How can a small helical protein cover an oily patch while accommodating the charges around it? This site on a CoA-binding protein from an Elusimicrobiota bacterium poses that problem: its helices present leucine, isoleucine, valine and methionine, bordered by glutamates and a lysine.

Target sequence: MSESCRLSGSGAPEDAVARVLALKTFAVVGCSPKPERPAHYVAAYLKENGYRIVPVNPGQKEILGETCYPNVEAIPFPVDVVVVFRRPEEALEPILAAIAKKAKAVWLQDGITHPVGEEMARQAGLIVVSDDCLMRRHSRAAKPR

Starting minibinder, 79 residues: DRELEEMERELRRRYRRYFSRRDLRRLVRFYRYIYRRKGGRTARLFFRASEKVEPRQFYRLARRLPEDFGITLEELEAA

Predicted complex (target, then binder):
């Protein structure tokens, strides 16, 4: 899997990524309790770096020491970013939930795209990033050591 | 089903001026399919999200959605 960021003009602009990384509360849809899964360790990375993580997984009550909700709309407070760890054919629902929750952004992780849903989110005013990794982009922005 | 009927009425009222009669019927059938096969929660999310999208752009996007739910256009129009 390539780790290169999308270039300006052919994909998500760097300023869109920077705007997302400046936000605070991240709902992680498809968050996993298994530490070896990206849907766990990306969330863990964000929590360790000062972000508020809200796991979303219908089969879990708690992940990473945080209350886990069955869906985005069940979260009883505003969220800034909805992060999607779902196969592309299952990504529409969490995108719709991000729009309905009035999130500021939706982020589809590595290998995940949904062109129709992505465009709906953009038309609704959300920042959209797809097929990219929050952990990789954050570590790059924090000046690799 | 009272919730479904209310949703269909509201959908028609909101979109009648933006879609042809045929396209509006197709959109209503798709909402009905979502409600019956995926549940009221998913149908409500779809409706609420559609309220946040400019109607002409929603028209263009909505024509592509049946395939995303695994429904061919033939299946949708036959229903």
């Amino acid at each position: 899997m390539s780790e290169s960021c999308r270039l300006s003009g052919s994909g998500a602009p760097e300023d869109a990524v920077a705007r997302v990384l400046a936000l605070k509360t991240f709902a992680v849809v498809g968050c996993s309790p298994k530490p070896e899964r990206p849907a766990h360790y990306v969330a863990a990375y964000l929590k360790e770096n000062g972000y508020r993580i809200v796991p979303v997984n219908p089969g879990q009550k708690e992940i990473l020491g945080e209350t886990c909700y069955p869906n985005v709309e069940a979260i009883p407070f505003p969220v800034d970013v909805v992060v999607v760890f779902r196969r592309p054919e299952e990504a529409l629902e969490p995108i719709l939930a991000a729009i309905a929750k009035k999130a500021k952004a939706v982020w589809l992780q590595d290998g995940i795209t949904h062109p129709v849903g992505e465009e709906m989110a953009r038309q609704a005013g959300l920042i959209v990033v797809s097929d990219d990794c929050l952990m990789r982009r954050h570590s790059r922005a924090a000046k690799p050591r | 089903d009272r919730e479904l009927e209310e949703m269909e009425r509201e959908l028609r009222r909101r979109y009648r001026r933006y879609f042809s009669r045929r396209d509006l019927r197709r959109l209503v059938r798709f909402y009905r399919y979502i409600y019956r096969r995926k549940g009221g929660r998913t149908a409500r999310l779809f409706f609420r999200a559609s309220e946040k999208v400019e109607p002409r752009q929603f028209y263009r996007l909505a024509r592509r959605l049946p395939e995303d739910f695994g429904i061919t256009l033939e299946e949708l129009e036959a229903a």

All structures and outcomes here are predictions, and none rests on measurement. Residues cited from N71 upward are the target's, and lower numbers are the binder's. Initially, binder helix 3 lies along L96 and I99, with R41 reaching E73 and E93, while helix 4 covers L92, V116 and M120. Each design is built from and compared with the reference, the best design so far.

Problem: What does L61Y do in helix 4?

Solution: It ranks worse. Tyrosine keeps leucine's contacts with target E119 and M120 and adds a hydrogen bond to the V116 backbone. However, binder F58 loses M120, and R64 and L65 lose V116, suggesting that the ring displaces its neighbours.

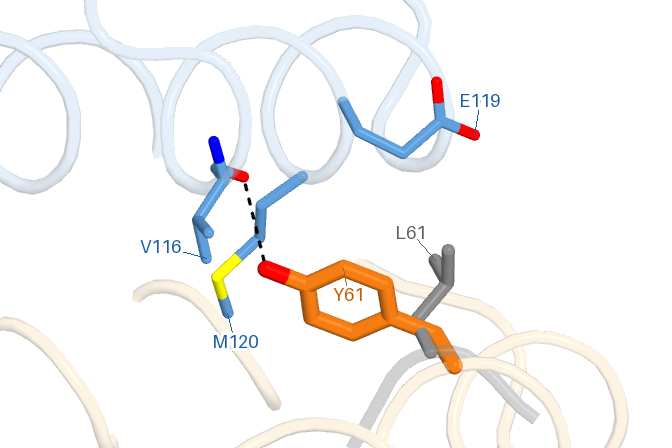
L61Y beside target V116, E119 and M120, with the old binder laid onto the new pose (old side chain gray, new orange, target blue). The close-ups each come from a single predicted structure, whose polar contacts are dashed; the discussion ignores those that don't recur across predictions.

Problem: How does F46E+K52G fare in helix 3?

Solution: It scores far below the reference. F46 rested on target L96 and M120, and K52 on I99 and A124; now the binder cannot be placed reliably. Burying a carboxylate and loosening a helix with glycine are both plausible causes.

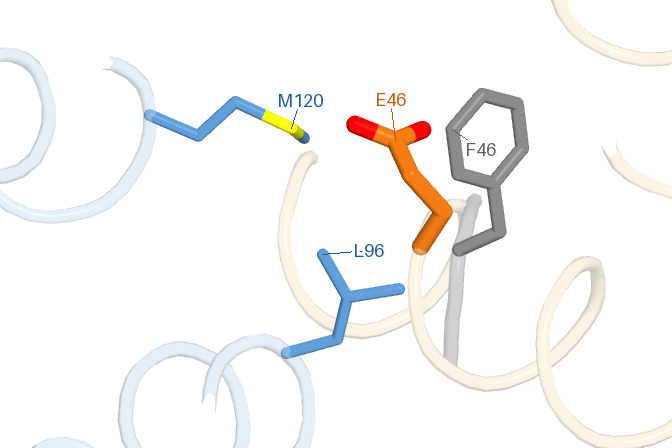
F46E with target L96 and M120.

Problem: What follows from L65Y in helix 4?

Solution: The substitution is predicted to be very damaging. Leucine sat among target L92, V116 and M120, and no dependable arrangement emerges with tyrosine. This hydrophobic spot probably cannot house a larger ring with a polar tip.

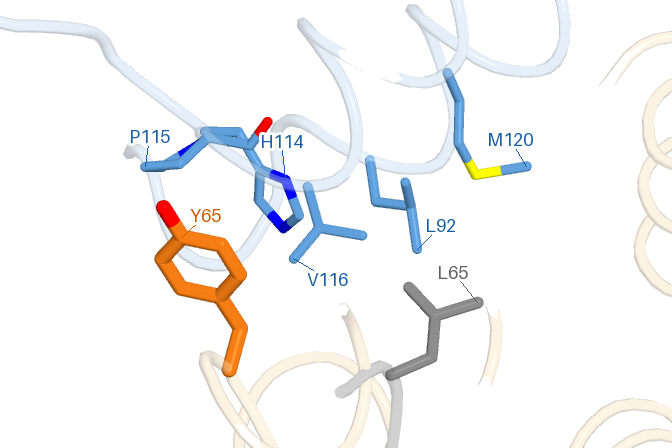
L65Y laid onto the earlier pose, with target L92, H114, P115, V116 and M120.

Problem: Where does T42Y, in helix 3, rank?

Solution: It ranks better and becomes the reference. Threonine only grazed target E93, whereas tyrosine lies against it, although binder V53 loses Q123. The ring's longer reach may improve coverage of this edge.

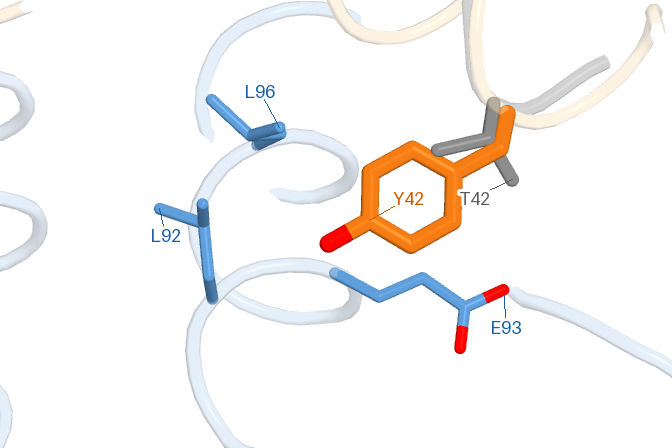
T42Y with target L92, E93 and L96.

Problem: What happens with R41E+D68Y, in helices 3 and 4?

Solution: The pair is expected to hurt. R41 touched target N71 and formed salt bridges with E73 and E93; glutamate keeps none of these. D68 only brushed H114, while tyrosine meets H114, P115 and V116, and binder L61 gains V116. Reversing the charge beside two target acids probably outweighs the added packing.

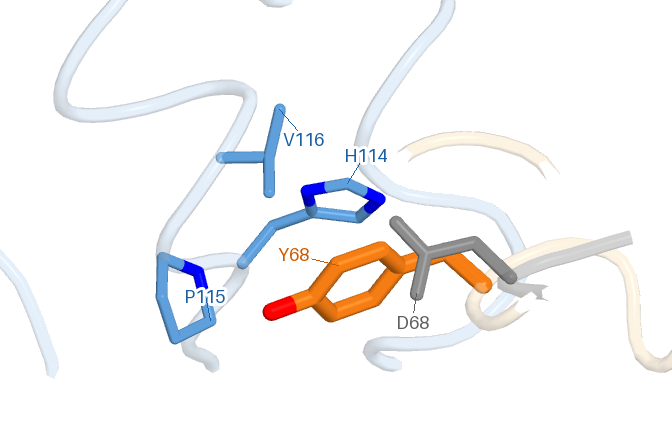
D68Y with target H114, P115 and V116.

Problem: How does F58L, in helix 4, compare?

Solution: It scores below the reference. Phenylalanine reached target M120, but leucine finds no lasting partner. Binder F46 and V53 pick up M120 while L65 loses L92, so the smaller side chain appears to shift packing across the interface.

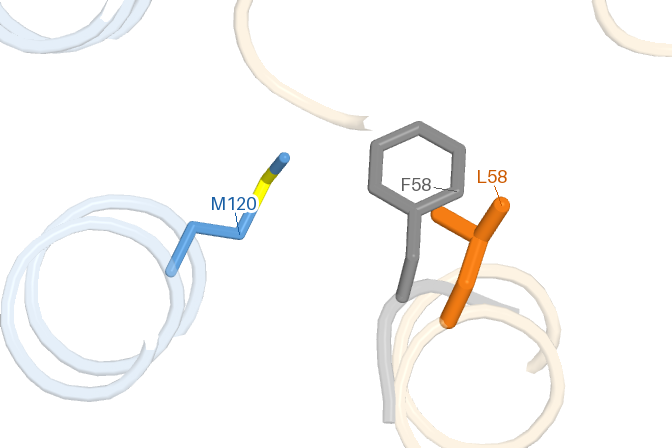
F58L with target M120.

Problem: What comes of K52R+V53I, in helix 3 and the following loop?

Solution: This design is predicted to be advantageous and becomes the reference. Arginine retains lysine's contacts with target I99 and K102 and adds hydrogen bonds to the backbones of I99 and A124; its guanidinium group can donate to several carbonyls at once. Isoleucine trades valine's A124 contact for M120 and Q123. Either substitution, or both, could supply the gain.

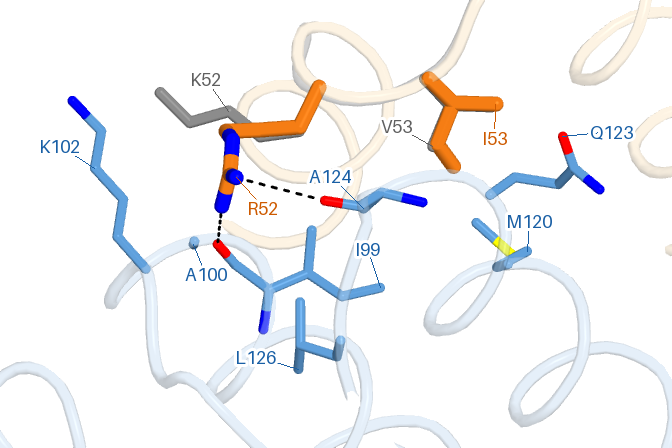
K52R+V53I with target I99, A100, K102, M120, Q123, A124 and L126.

Problem: What is the effect of D68Q in helix 4?

Solution: It ranks about level, so the reference stays. Aspartate's hydrogen bond to target H114 gives way to glutamine resting on V116, apparently an even exchange.

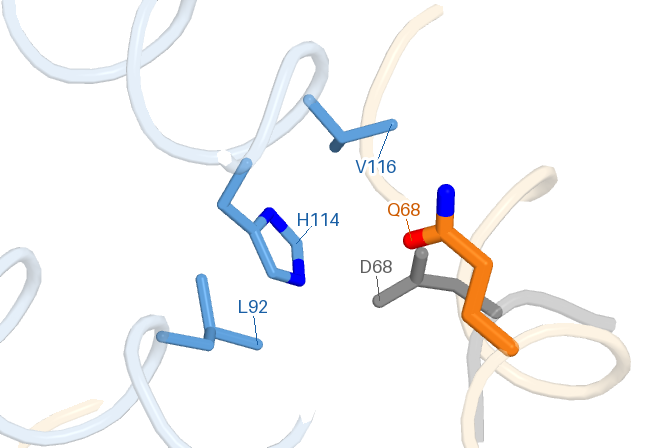
D68Q with target L92, H114 and V116.

Problem: How does F46W+R60M, in helices 3 and 4, perform?

Solution: It is predicted to be tolerated, without displacing the reference. Tryptophan adds target L92 to phenylalanine's L96 and M120, while binder I53 loses Q123. R60 only skimmed E119 and Q123, and methionine has no stable contact. Position 46 seems to have room for a larger aromatic.

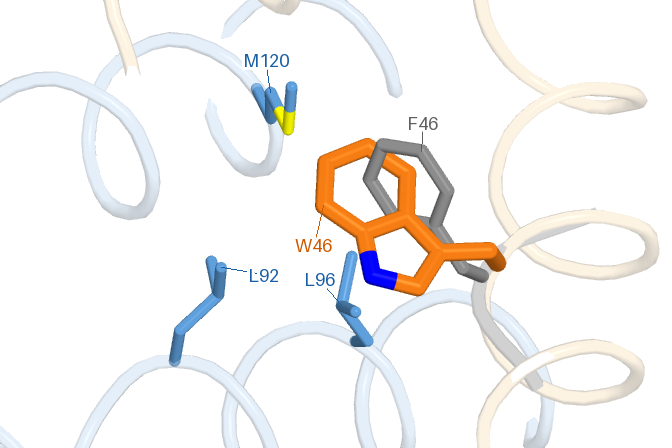
F46W with target L92, L96 and M120.

Problem: What about R52I+R60Y, in the same two helices?

Solution: The ranking hardly moves, and neither substitution is kept. Isoleucine touches target I99 and A124 without arginine's hydrogen bonds, and Y60 finds no steady partner. Binder R48 gains A100 as A49 loses L96 and I99. Nonpolar contact may compensate for the missing bonds.

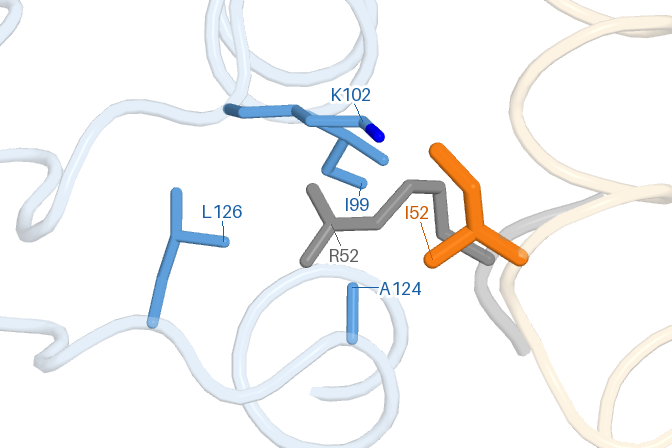
R52I with target I99, K102, A124 and L126.

Problem: What does I53P+F69P do, in the loop and helix 4?

Solution: It ranks far worse. I53 lay on target M120 and Q123, and F69 on L92; the variant has no trustworthy placement. Proline restricts the backbone and lacks the amide hydrogen that helices use, so distortion may compound the lost packing.

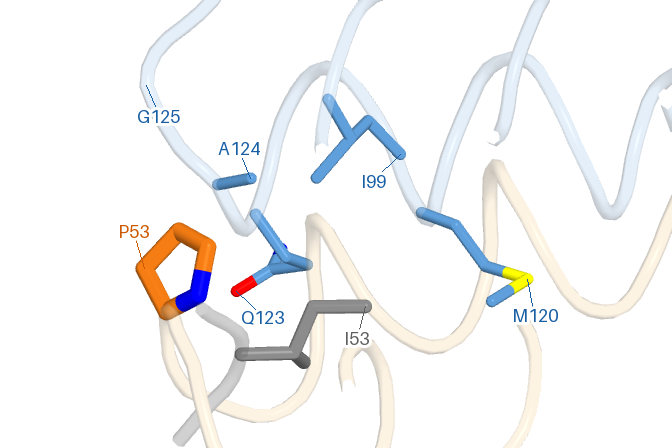
I53P laid onto the earlier pose, with target I99, M120, Q123, A124 and G125.

Problem: How does R52A+I53T fare where helix 3 meets the loop?

Solution: The pair is predicted to be harmful. Alanine loses the backbone hydrogen bonds and scarcely reaches target I99, Q123 and A124. Threonine only grazes M120, Q123 and A124. Shortening both side chains probably leaves this end of the patch poorly covered.

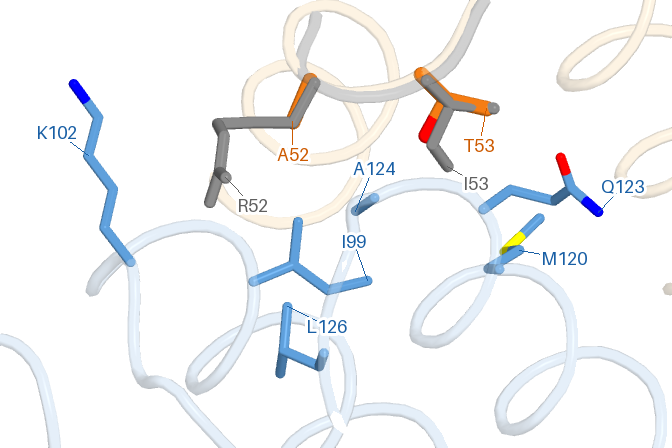
R52A+I53T with target I99, K102, M120, Q123, A124 and L126.

Problem: Where does Y42T+D68A, in helices 3 and 4, land?

Solution: It scores alongside the reference, which is retained. Tyrosine lay on target E93 and L96; threonine now touches and hydrogen-bonds to E93. Alanine exchanges the H114 hydrogen bond for contact with V116. Tyrosine's earlier advantage may therefore depend on context, or D68A may offset its loss.

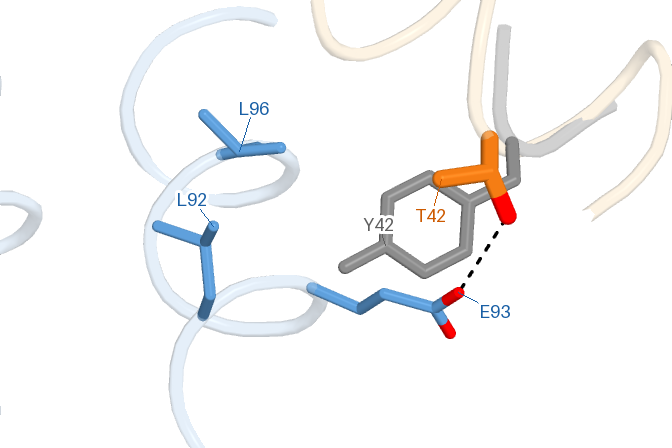
Y42T with target L92, E93 and L96.

Problem: What results from K38R+Q57T, in helices 2 and 4?

Solution: The pair is predicted to be harmless, but brings no gain and is dropped. Neither residue at 38 engages the target steadily, and threonine meets Q123 as glutamine did.

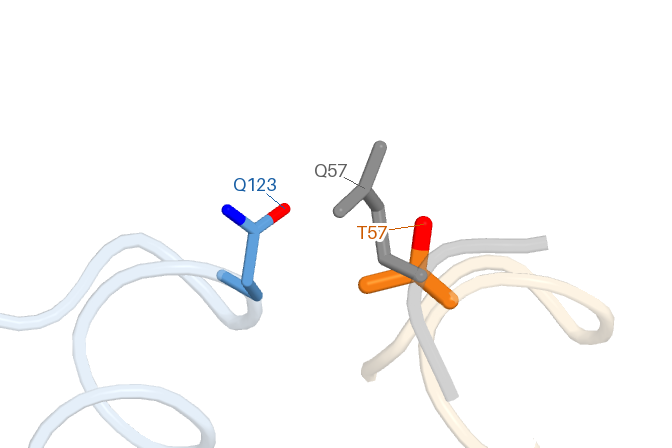
Q57T with target Q123.

Problem: How does R41P+L45F, in helix 3, compare?

Solution: It is expected to hurt badly. Proline gives up target N71 and the salt bridges to E73 and E93, and may bend the helix. Position 45 moves from nonpolar L96 and A97 to charged E73, a less natural partner for phenylalanine. Their separate costs are unknown.

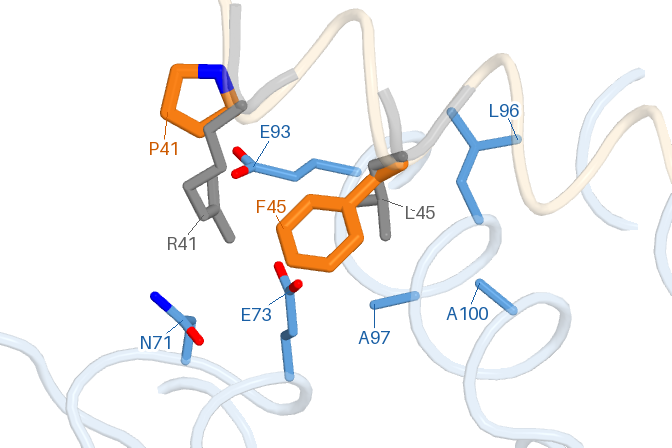
R41P+L45F with target N71, E73, E93, L96, A97 and A100.

Problem: What happens with F19L+Q57T, in a loop and helix 4?

Solution: It scores above the reference and replaces it. Position 19 has no persistent target contact before or after, position 57 keeps Q123, and binder F46 gains L92. Since Q57T brought no gain alongside K38R, F19L may act indirectly, but contacts at the substituted positions do not explain the result.

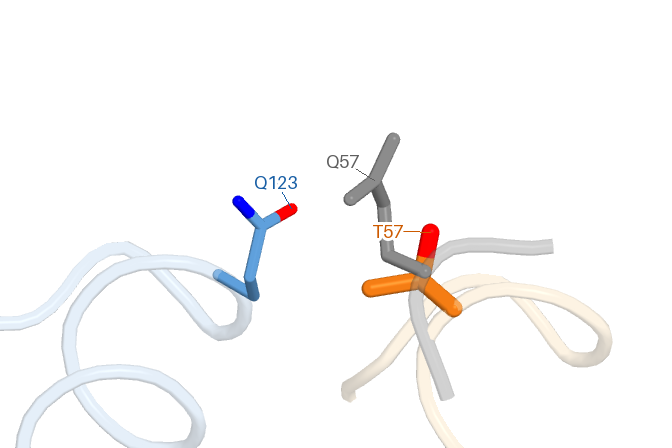
Q57T beside target Q123.

The best design carries F19L+T42Y+K52R+V53I+Q57T. It ranks far better than the start, and its interface is predicted with confidence.

Final sequence: DRELEEMERELRRRYRRYLSRRDLRRLVRFYRYIYRRKGGRYARLFFRASERIEPRTFYRLARRLPEDFGITLEELEAA

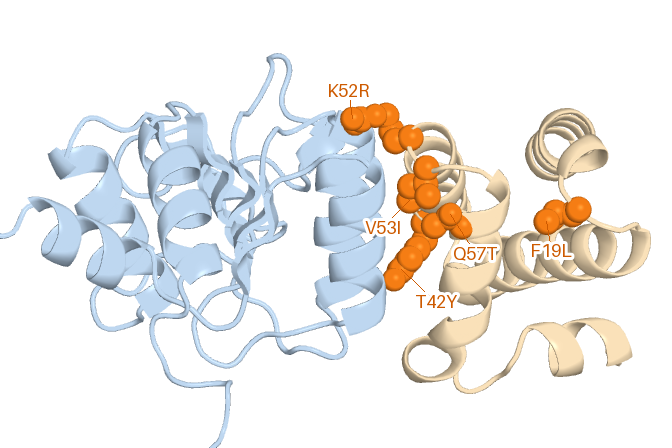
The final complex, with the target pale blue, the binder pale orange and side chains that differ from the start as orange spheres.

The predictions favor a closely fitted hydrophobic core: an aromatic at binder position 46 over target L92 and L96, phenylalanine at 58 on M120, and leucines at 61 and 65 covering M120, V116 and L92. At one edge they favor R41 paired with target E73 and E93, with L45 nearby and tyrosine useful but replaceable at 42. At the other they favor arginine or isoleucine at 52, with isoleucine at 53, against I99, M120 and A124. Positions 57, 60 and 68 appear permissive.

They disfavor tyrosine at 61 or 65, leucine at 58, and shrinking 52 and 53 together. Judging from paired substitutions only, acids at 41 or 46, glycine at 52 and interface prolines are also best avoided.